Side-chain requirements for a minibinder against a DUF982 domain-containing protein

The site on this DUF982 domain-containing protein posed a problem of mixed chemistry. Its helices and loops placed nonpolar side chains beside carboxylates, so a binder had to cover a greasy surface without stranding charges away from water. A 91-residue minibinder was altered stepwise against it, and each variant was compared with the template, the best design up to that point. All structures and outcomes reported here were predicted by a structural model and, although plausible, have not been verified by experiment.

Target sequence: MLITHGISNHRILGADELAFLCQAFDAACLVNGDPSADAEVMAKAIIVTYERGVTNEKELVEGAILSASARRVDM

Starting binder: EEITAKELLEILVKIERIFAKVQPHLKSKGIRKPPEEILKLAKNAEEQVDSLISKLLEIDSEEDREKIYKAFHSFFFKRFERIVKKVLEEE

Computed backbone of the complex, before any changes:
């Protein structure tokens, strides 16, 4: 029997969590300048980082921006 | 009652795609469209967002559906208002 973690998965979110994550995503989009290209990467980063226990908006936004930058610099 | 992280991701990405399609149409060849045409574009974008949310959220509770809809709707209006304001302030 194999137990797998890192199934980055489909956590069920309540309305207060949605509002907070939407606000963090909005803030990341403001900093990015061209959010259409990076939207998926930034949203994933915010959601994953939040699921790891980070509840600080600025840290979520920073993680999203770093993830978008890493994607662009990917070898 | 609640949505999945996958649903959140999909909705956020698709809302940004709607904004990306609308923003260039607020100006044509660098010339800002008149206010009544901008309002029409805003209403069309709002309808697309509402349709997207309705399609993606199959929530049994009407109360939970309203709460989740309100969160996304507030996010959409806040962002869209800033986009329009930025266009109106640029030359």
């Amino acid at each position: 029997m194999l137990i797998t973690h890192g199934i980055s998965n489909h956590r069920i979110l309540g309305a207060d969590e949605l509002a907070f994550l939407c606000q963090a995503f909005d803030a990341a989009c403001l900093v990015n300048g061209d959010p259409s290209a990076d939207a998926e990467v930034m949203a994933k980063a915010i959601i994953v980082t939040y699921e790891r226990g980070v509840t600080n908006e600025k840290e979520l936004v920073e993680g999203a921006i770093l993830s978008a930058s890493a994607r662009r610099v990917d070898m | 009652e609640e949505i999945t992280a996958k649903e959140l991701l999909e909705i956020l990405v698709k809302i940004e795609r709607i904004f990306a399609k609308v923003q260039p149409h607020l100006k044509s060849k660098g010339i800002r469209k008149p206010p009544e045409e901008i309002l029409k574009l805003a209403k069309n974008a709002e309808e697309q967002v509402d349709s997207l949310i309705s399609k993606l959220l199959e929530i049994d509770s009407e109360e939970d559906r309203e709460k989740i809809y309100k969160a996304f709707h507030s996010f959409f209006f806040k962002r869209f208002e800033r986009i329009v304001k930025k266009v109106l302030e640029e030359e």

In the starting model, the binder met the target through its N-terminal loop and helices 1 and 3. Substitutions always refer to the binder.

Variant 1. E62P replaced a helix 3 glutamate that had no steady contact with the target. The calculation was indifferent to the change, and the template was kept. Proline made no lasting contact either, suggesting that this position lay outside the interface and could tolerate a more rigid backbone.

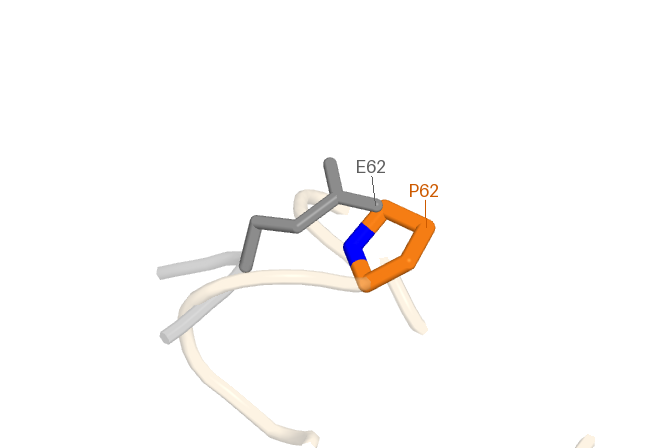
E62P in overlay, with no target residue near enough to draw; close-ups show the old side chain in gray, the new one in orange and target residues in blue. Dashes in these pictures mark polar contacts in a single prediction; a bond that most other predictions lack is treated as absent in the text.

Variant 2. R79E reversed the charge of a helix 3 residue that rested against target D26 and C29. It was strongly disfavored by the calculation, and no reliable pose emerged. A carboxylate placed beside target D26 would probably be repelled where arginine had been attracted.

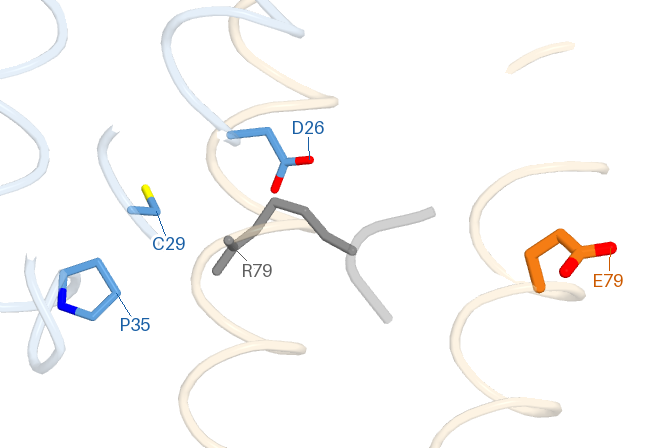
R79E in overlay, with target D26, C29 and P35.

Variant 3. E2Y and V13R altered a loop residue lying on target I12 and a helix 1 residue lying on target E40. The pair underperformed in silico. The model could not place this binder with confidence, so any pairing of arginine with target E40 remained unknown, and neither substitution could be blamed alone.

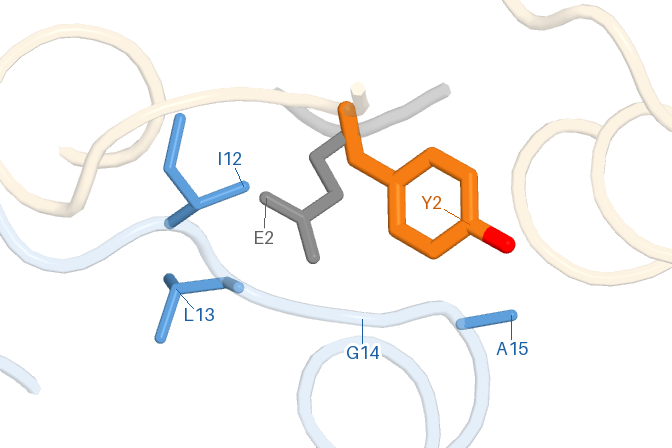
E2Y near target I12, L13, G14 and A15.

Variant 4. E1S changed the first residue, which only grazed target I12. The calculation favored it, and it became the template. Serine held no steady contact, while binder E16 reached target C29 and binder F75 and R82 left target C22 and L30, respectively. These shifts did not explain the gain, although shedding a negative charge may have helped against an acidic target.

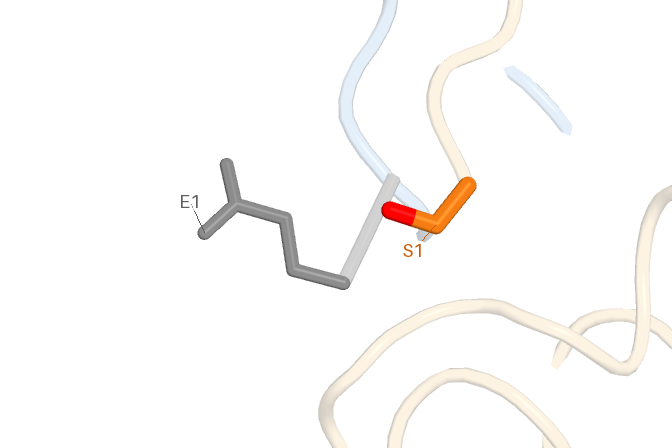
E1S in overlay, with no target residue near enough to draw.

Variant 5. E2F and F75M replaced the glutamate on target I12 and a helix 3 ring that then lay against target Q23 and D26. Together they were disfavored. F2 hardly reached target I12, M75 settled on target C22, and the backbone hydrogen bond from binder A5 to target R11 disappeared. Disturbance near the binder's N-terminus was a possible cause, but the two effects were not separated.

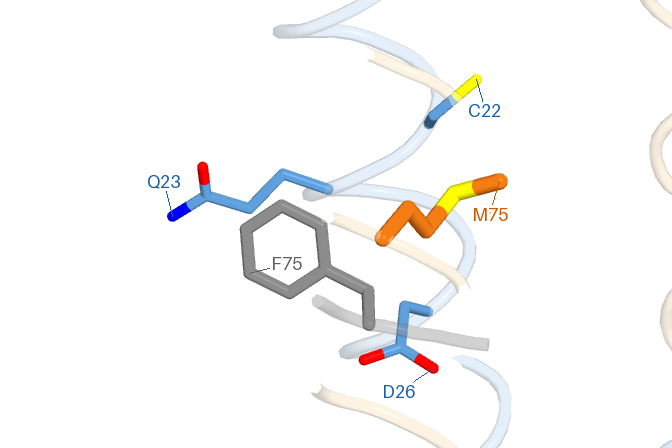
F75M beside target C22, Q23 and D26.

Variant 6. A5L and K6Q were made in helix 1, where A5 formed a backbone hydrogen bond with target R11 and K6 brushed target I7. This variant underperformed the template in silico. L5 kept the bond and packed against target R11, L13, I47 and E51, but Q6 had no stable partner, and the salt bridge from binder K67 to target D16 was lost. Added packing at one position evidently did not ensure a better design.

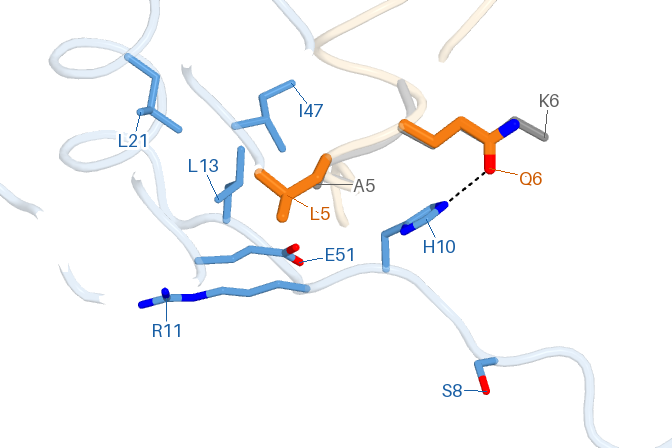
A5L and K6Q, with target residues including R11, L13, I47 and E51.

Variant 7. E7D, L9F and F19L all fell in helix 1; of the original residues, only L9 touched the target steadily, at A43 and K44. The combination outperformed the template in silico and was carried forward. F9 retained those partners and extended to target I3, T4, I7, E40 and I47, whereas D7 and L19 stayed out of contact. Broader coverage by the ring was the likeliest explanation, though L9F was not tested alone.

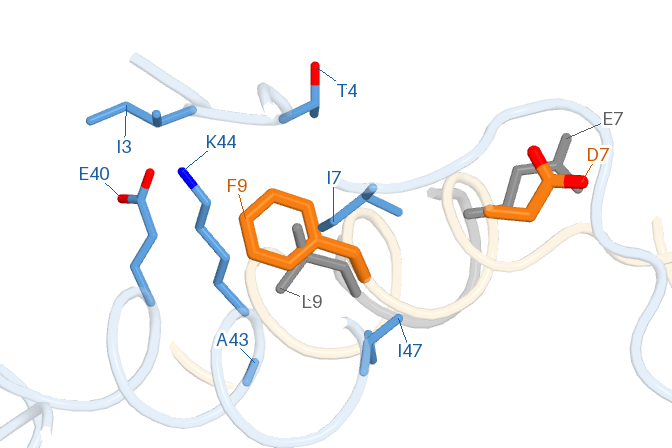
L9F and E7D, with target residues including I7, E40, A43, K44 and I47.

Variant 8. F72M exchanged a helix 3 ring, seated on target L18 and C22, for a flexible chain. The calculation disfavored it heavily. Methionine scarcely touched target C22, and farther away binder A5 lost its hydrogen bond to target R11 and binder L8 lost target I47. The particular shape of phenylalanine probably helped to seat the whole binder.

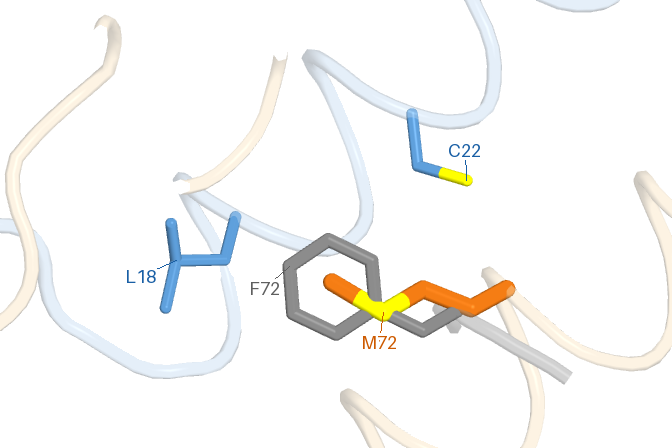
F72M beside target L18 and C22.

Variant 9. L8I, F72M and R82K were combined. L8 had packed on target L13, L21 and I47, F72 on target L18 and C22, and R82 had touched target L30 and formed salt bridges with D26 and D34. The variant underperformed by a wide margin and had no dependable pose. Since F72M was already very costly alone, little could be inferred about the other two substitutions.

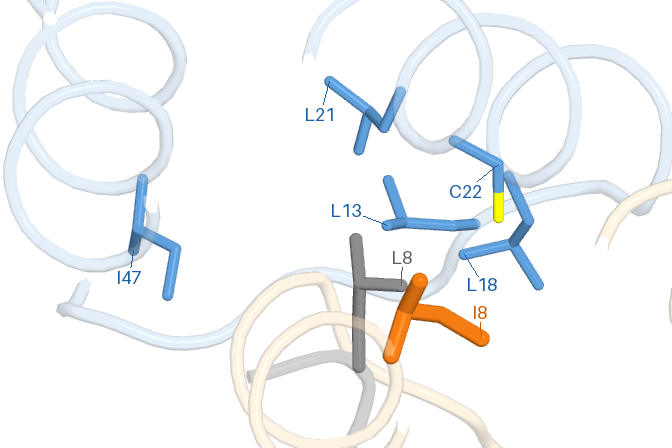
L8I among target L13, L18, L21, C22 and I47.

Variant 10. I68N and F75E made two helix 3 residues polar, the first having contacted target A15 and L18 and the second target F25 and D26. The calculation strongly disfavored the result and gave no confident arrangement of the complex. Lost nonpolar packing and a new carboxylate near target D26 could each have contributed.

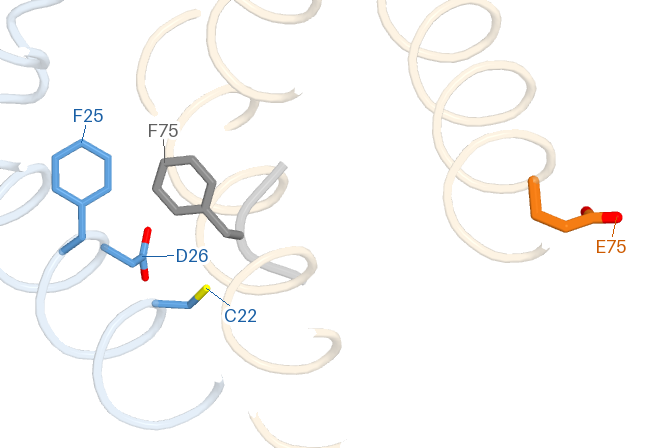
F75E in overlay, with target C22, F25 and D26.

Variant 11. F72W enlarged the ring that rested on target L18 and C22. It too fell far short of the template in silico. Despite its size, tryptophan made only glancing contact with target C22. Taken with the methionine result, this suggested a requirement for close shape complementarity that neither hydrophobicity nor aromaticity alone could meet.

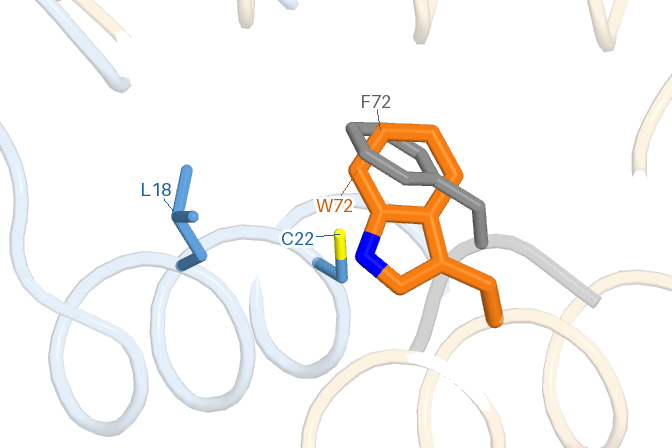
F72W beside target L18 and C22.

Variant 12. V13Y replaced a compact helix 1 residue that touched target L2 and E40. The substitution was disfavored by the calculation. Tyrosine kept target E40 but lost L2. This position may have had little room for a long side chain, which would also fit the earlier variant containing V13R.

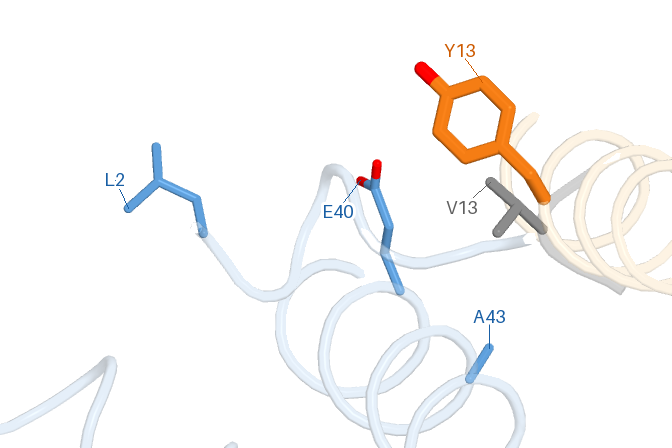
V13Y near target L2, E40 and A43.

Variant 13. R17F removed a helix 1 arginine that lay against target L2. It underperformed severely in silico, leaving the pose uncertain. That modest packing contact did not account for so large an effect, but the positive charge may have mattered near target E40.

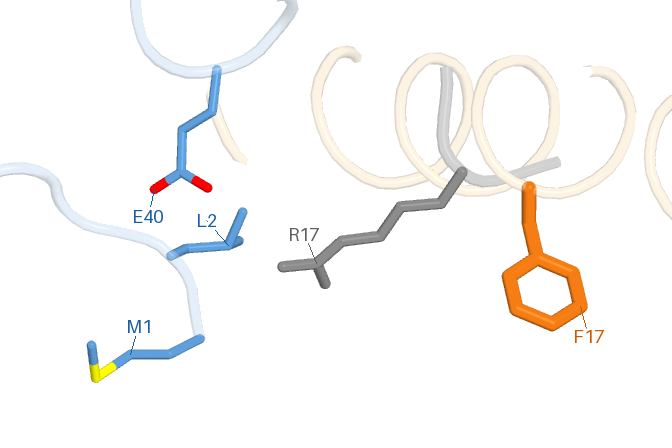
R17F in overlay, with target M1, L2 and E40.

Variant 14. E16T shortened a helix 1 residue lying on target F25 and A39, and K78R replaced a helix 3 lysine that hydrogen-bonded to target Q23 and touched D26. The pair was favored and became the template. T16 packed on target S36 and A39, R78 formed a salt bridge with target D26, and binder R17 gained one with target E40. Better charge complementarity was a reasonable inference, although neither substitution was isolated.

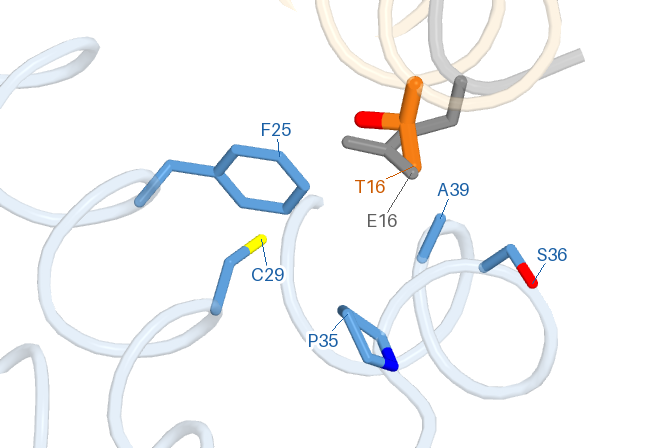
E16T among target F25, C29, P35, S36 and A39.

Variant 15. F75M was now made alone, at a ring that contacted target C22, F25 and D26. It outperformed the template in silico and was retained. Methionine kept the same partners, and binder A71 additionally reached target C22, perhaps because a flexible chain let the helices settle together. The loss in variant 5 may therefore have reflected E2F or the different template.

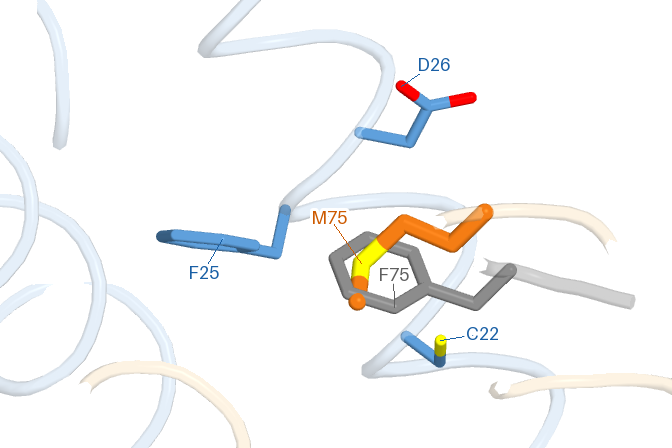
F75M beside target C22, F25 and D26.

Variant 16. K6M replaced a helix 1 lysine that rested on target T4. The calculation favored this variant, which became the template. M6 packed against target I7 and N9; elsewhere, binder R79 gained target F25 and binder M75 lost target C22. A long, nonpolar chain probably suited this target loop better than one with a charged or polar tip.

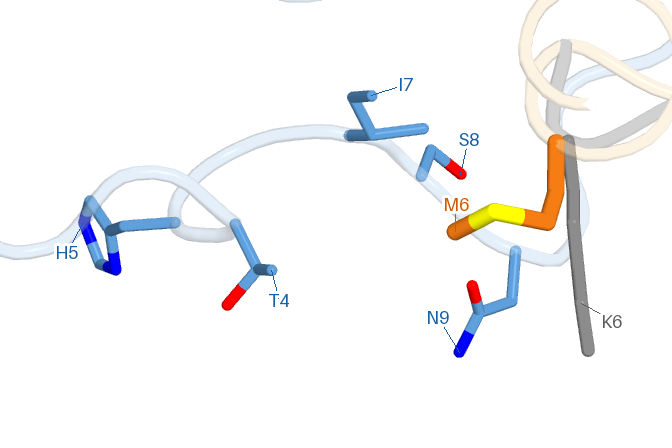
K6M near target T4, H5, I7, S8 and N9.

Variant 17. R78N removed the arginine that hydrogen-bonded to target Q23 and formed a salt bridge with D26. Performance in silico was essentially unchanged, so R78 stayed. Asparagine hydrogen-bonded to target D26, and binder K86 found the backbone of target G33. A neutral donor apparently sufficed, possibly because binder R79 and R82 still supplied charge nearby.

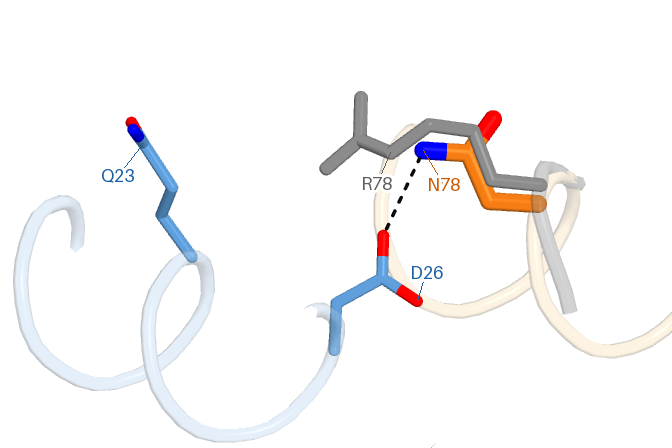
R78N beside target Q23 and D26.

Variant 18. I3Y, F72N and R79W were introduced together. I3 had paired its backbone with target L13 and packed on L18, F72 had touched target C22, and R79 had rested on target F25 and C29 while forming a salt bridge with D34. The calculation strongly disfavored the variant and yielded no trustworthy pose. Earlier results made positions 72 and 79 the main suspects, but the individual costs were unresolved.

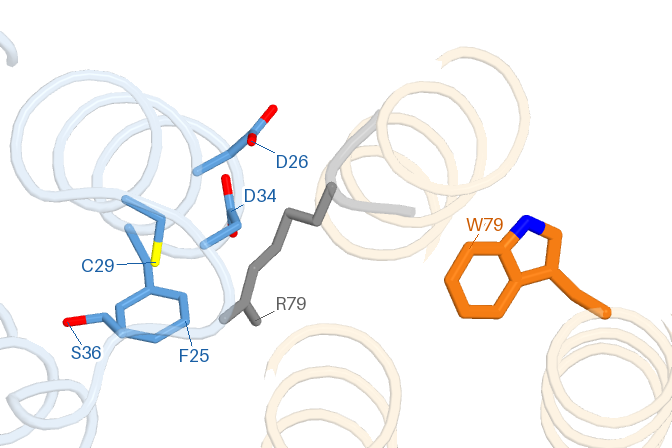
R79W in overlay, with target F25, D26, C29, D34 and S36.

The best design overall was variant 16, carrying E1S, K6M, E7D, L9F, E16T, F19L, F75M and K78R. It far outperformed the starting binder in silico, and its interface was predicted with confidence.

Final binder: SEITAMDLFEILVKITRILAKVQPHLKSKGIRKPPEEILKLAKNAEEQVDSLISKLLEIDSEEDREKIYKAFHSMFFRRFERIVKKVLEEE

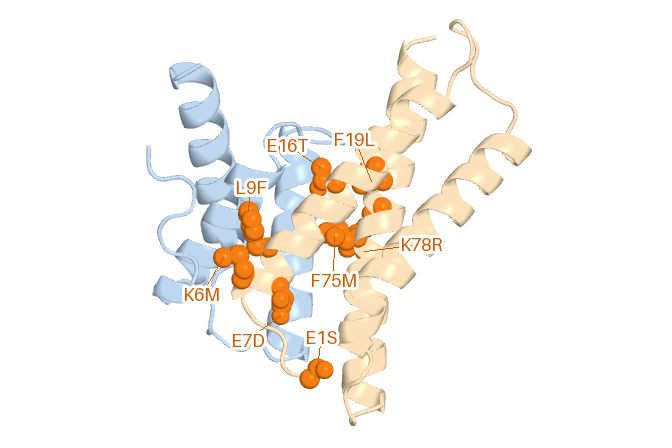
The final complex, with the target in pale blue, the binder in pale orange and side chains that differ from the start as orange spheres.

The predictions favored a closely fitted nonpolar core with positive charge beside the target's carboxylates. Binder F72, over target C22, needed to remain phenylalanine among the residues tried, whereas methionine suited position 75 over target F25 and D26, and position 6 against target I7 and N9. Binder F9, adopted as part of a group, covered target I7, E40, A43 and K44. Binder L8, L12 and I68 supplied further aliphatic packing, and binder I3 and A5 made backbone hydrogen bonds to target L13 and R11, although none of these was varied alone.

Around that core, the calculation favored arginine at binder position 79, which joined binder R82 in facing the acidic patch of target D26 and D34, and at position 17, near target E40. Position 78 accepted either arginine or a neutral hydrogen-bond donor, and compact residues at 13 and 16 featured in the best design. The predictions argued against acidic side chains near target D26, reshaping binder F72, replacing binder R17 with a hydrophobic ring and enlarging binder V13. Aromatic residues at binder position 2 were also suspect, though they were tried only in combination.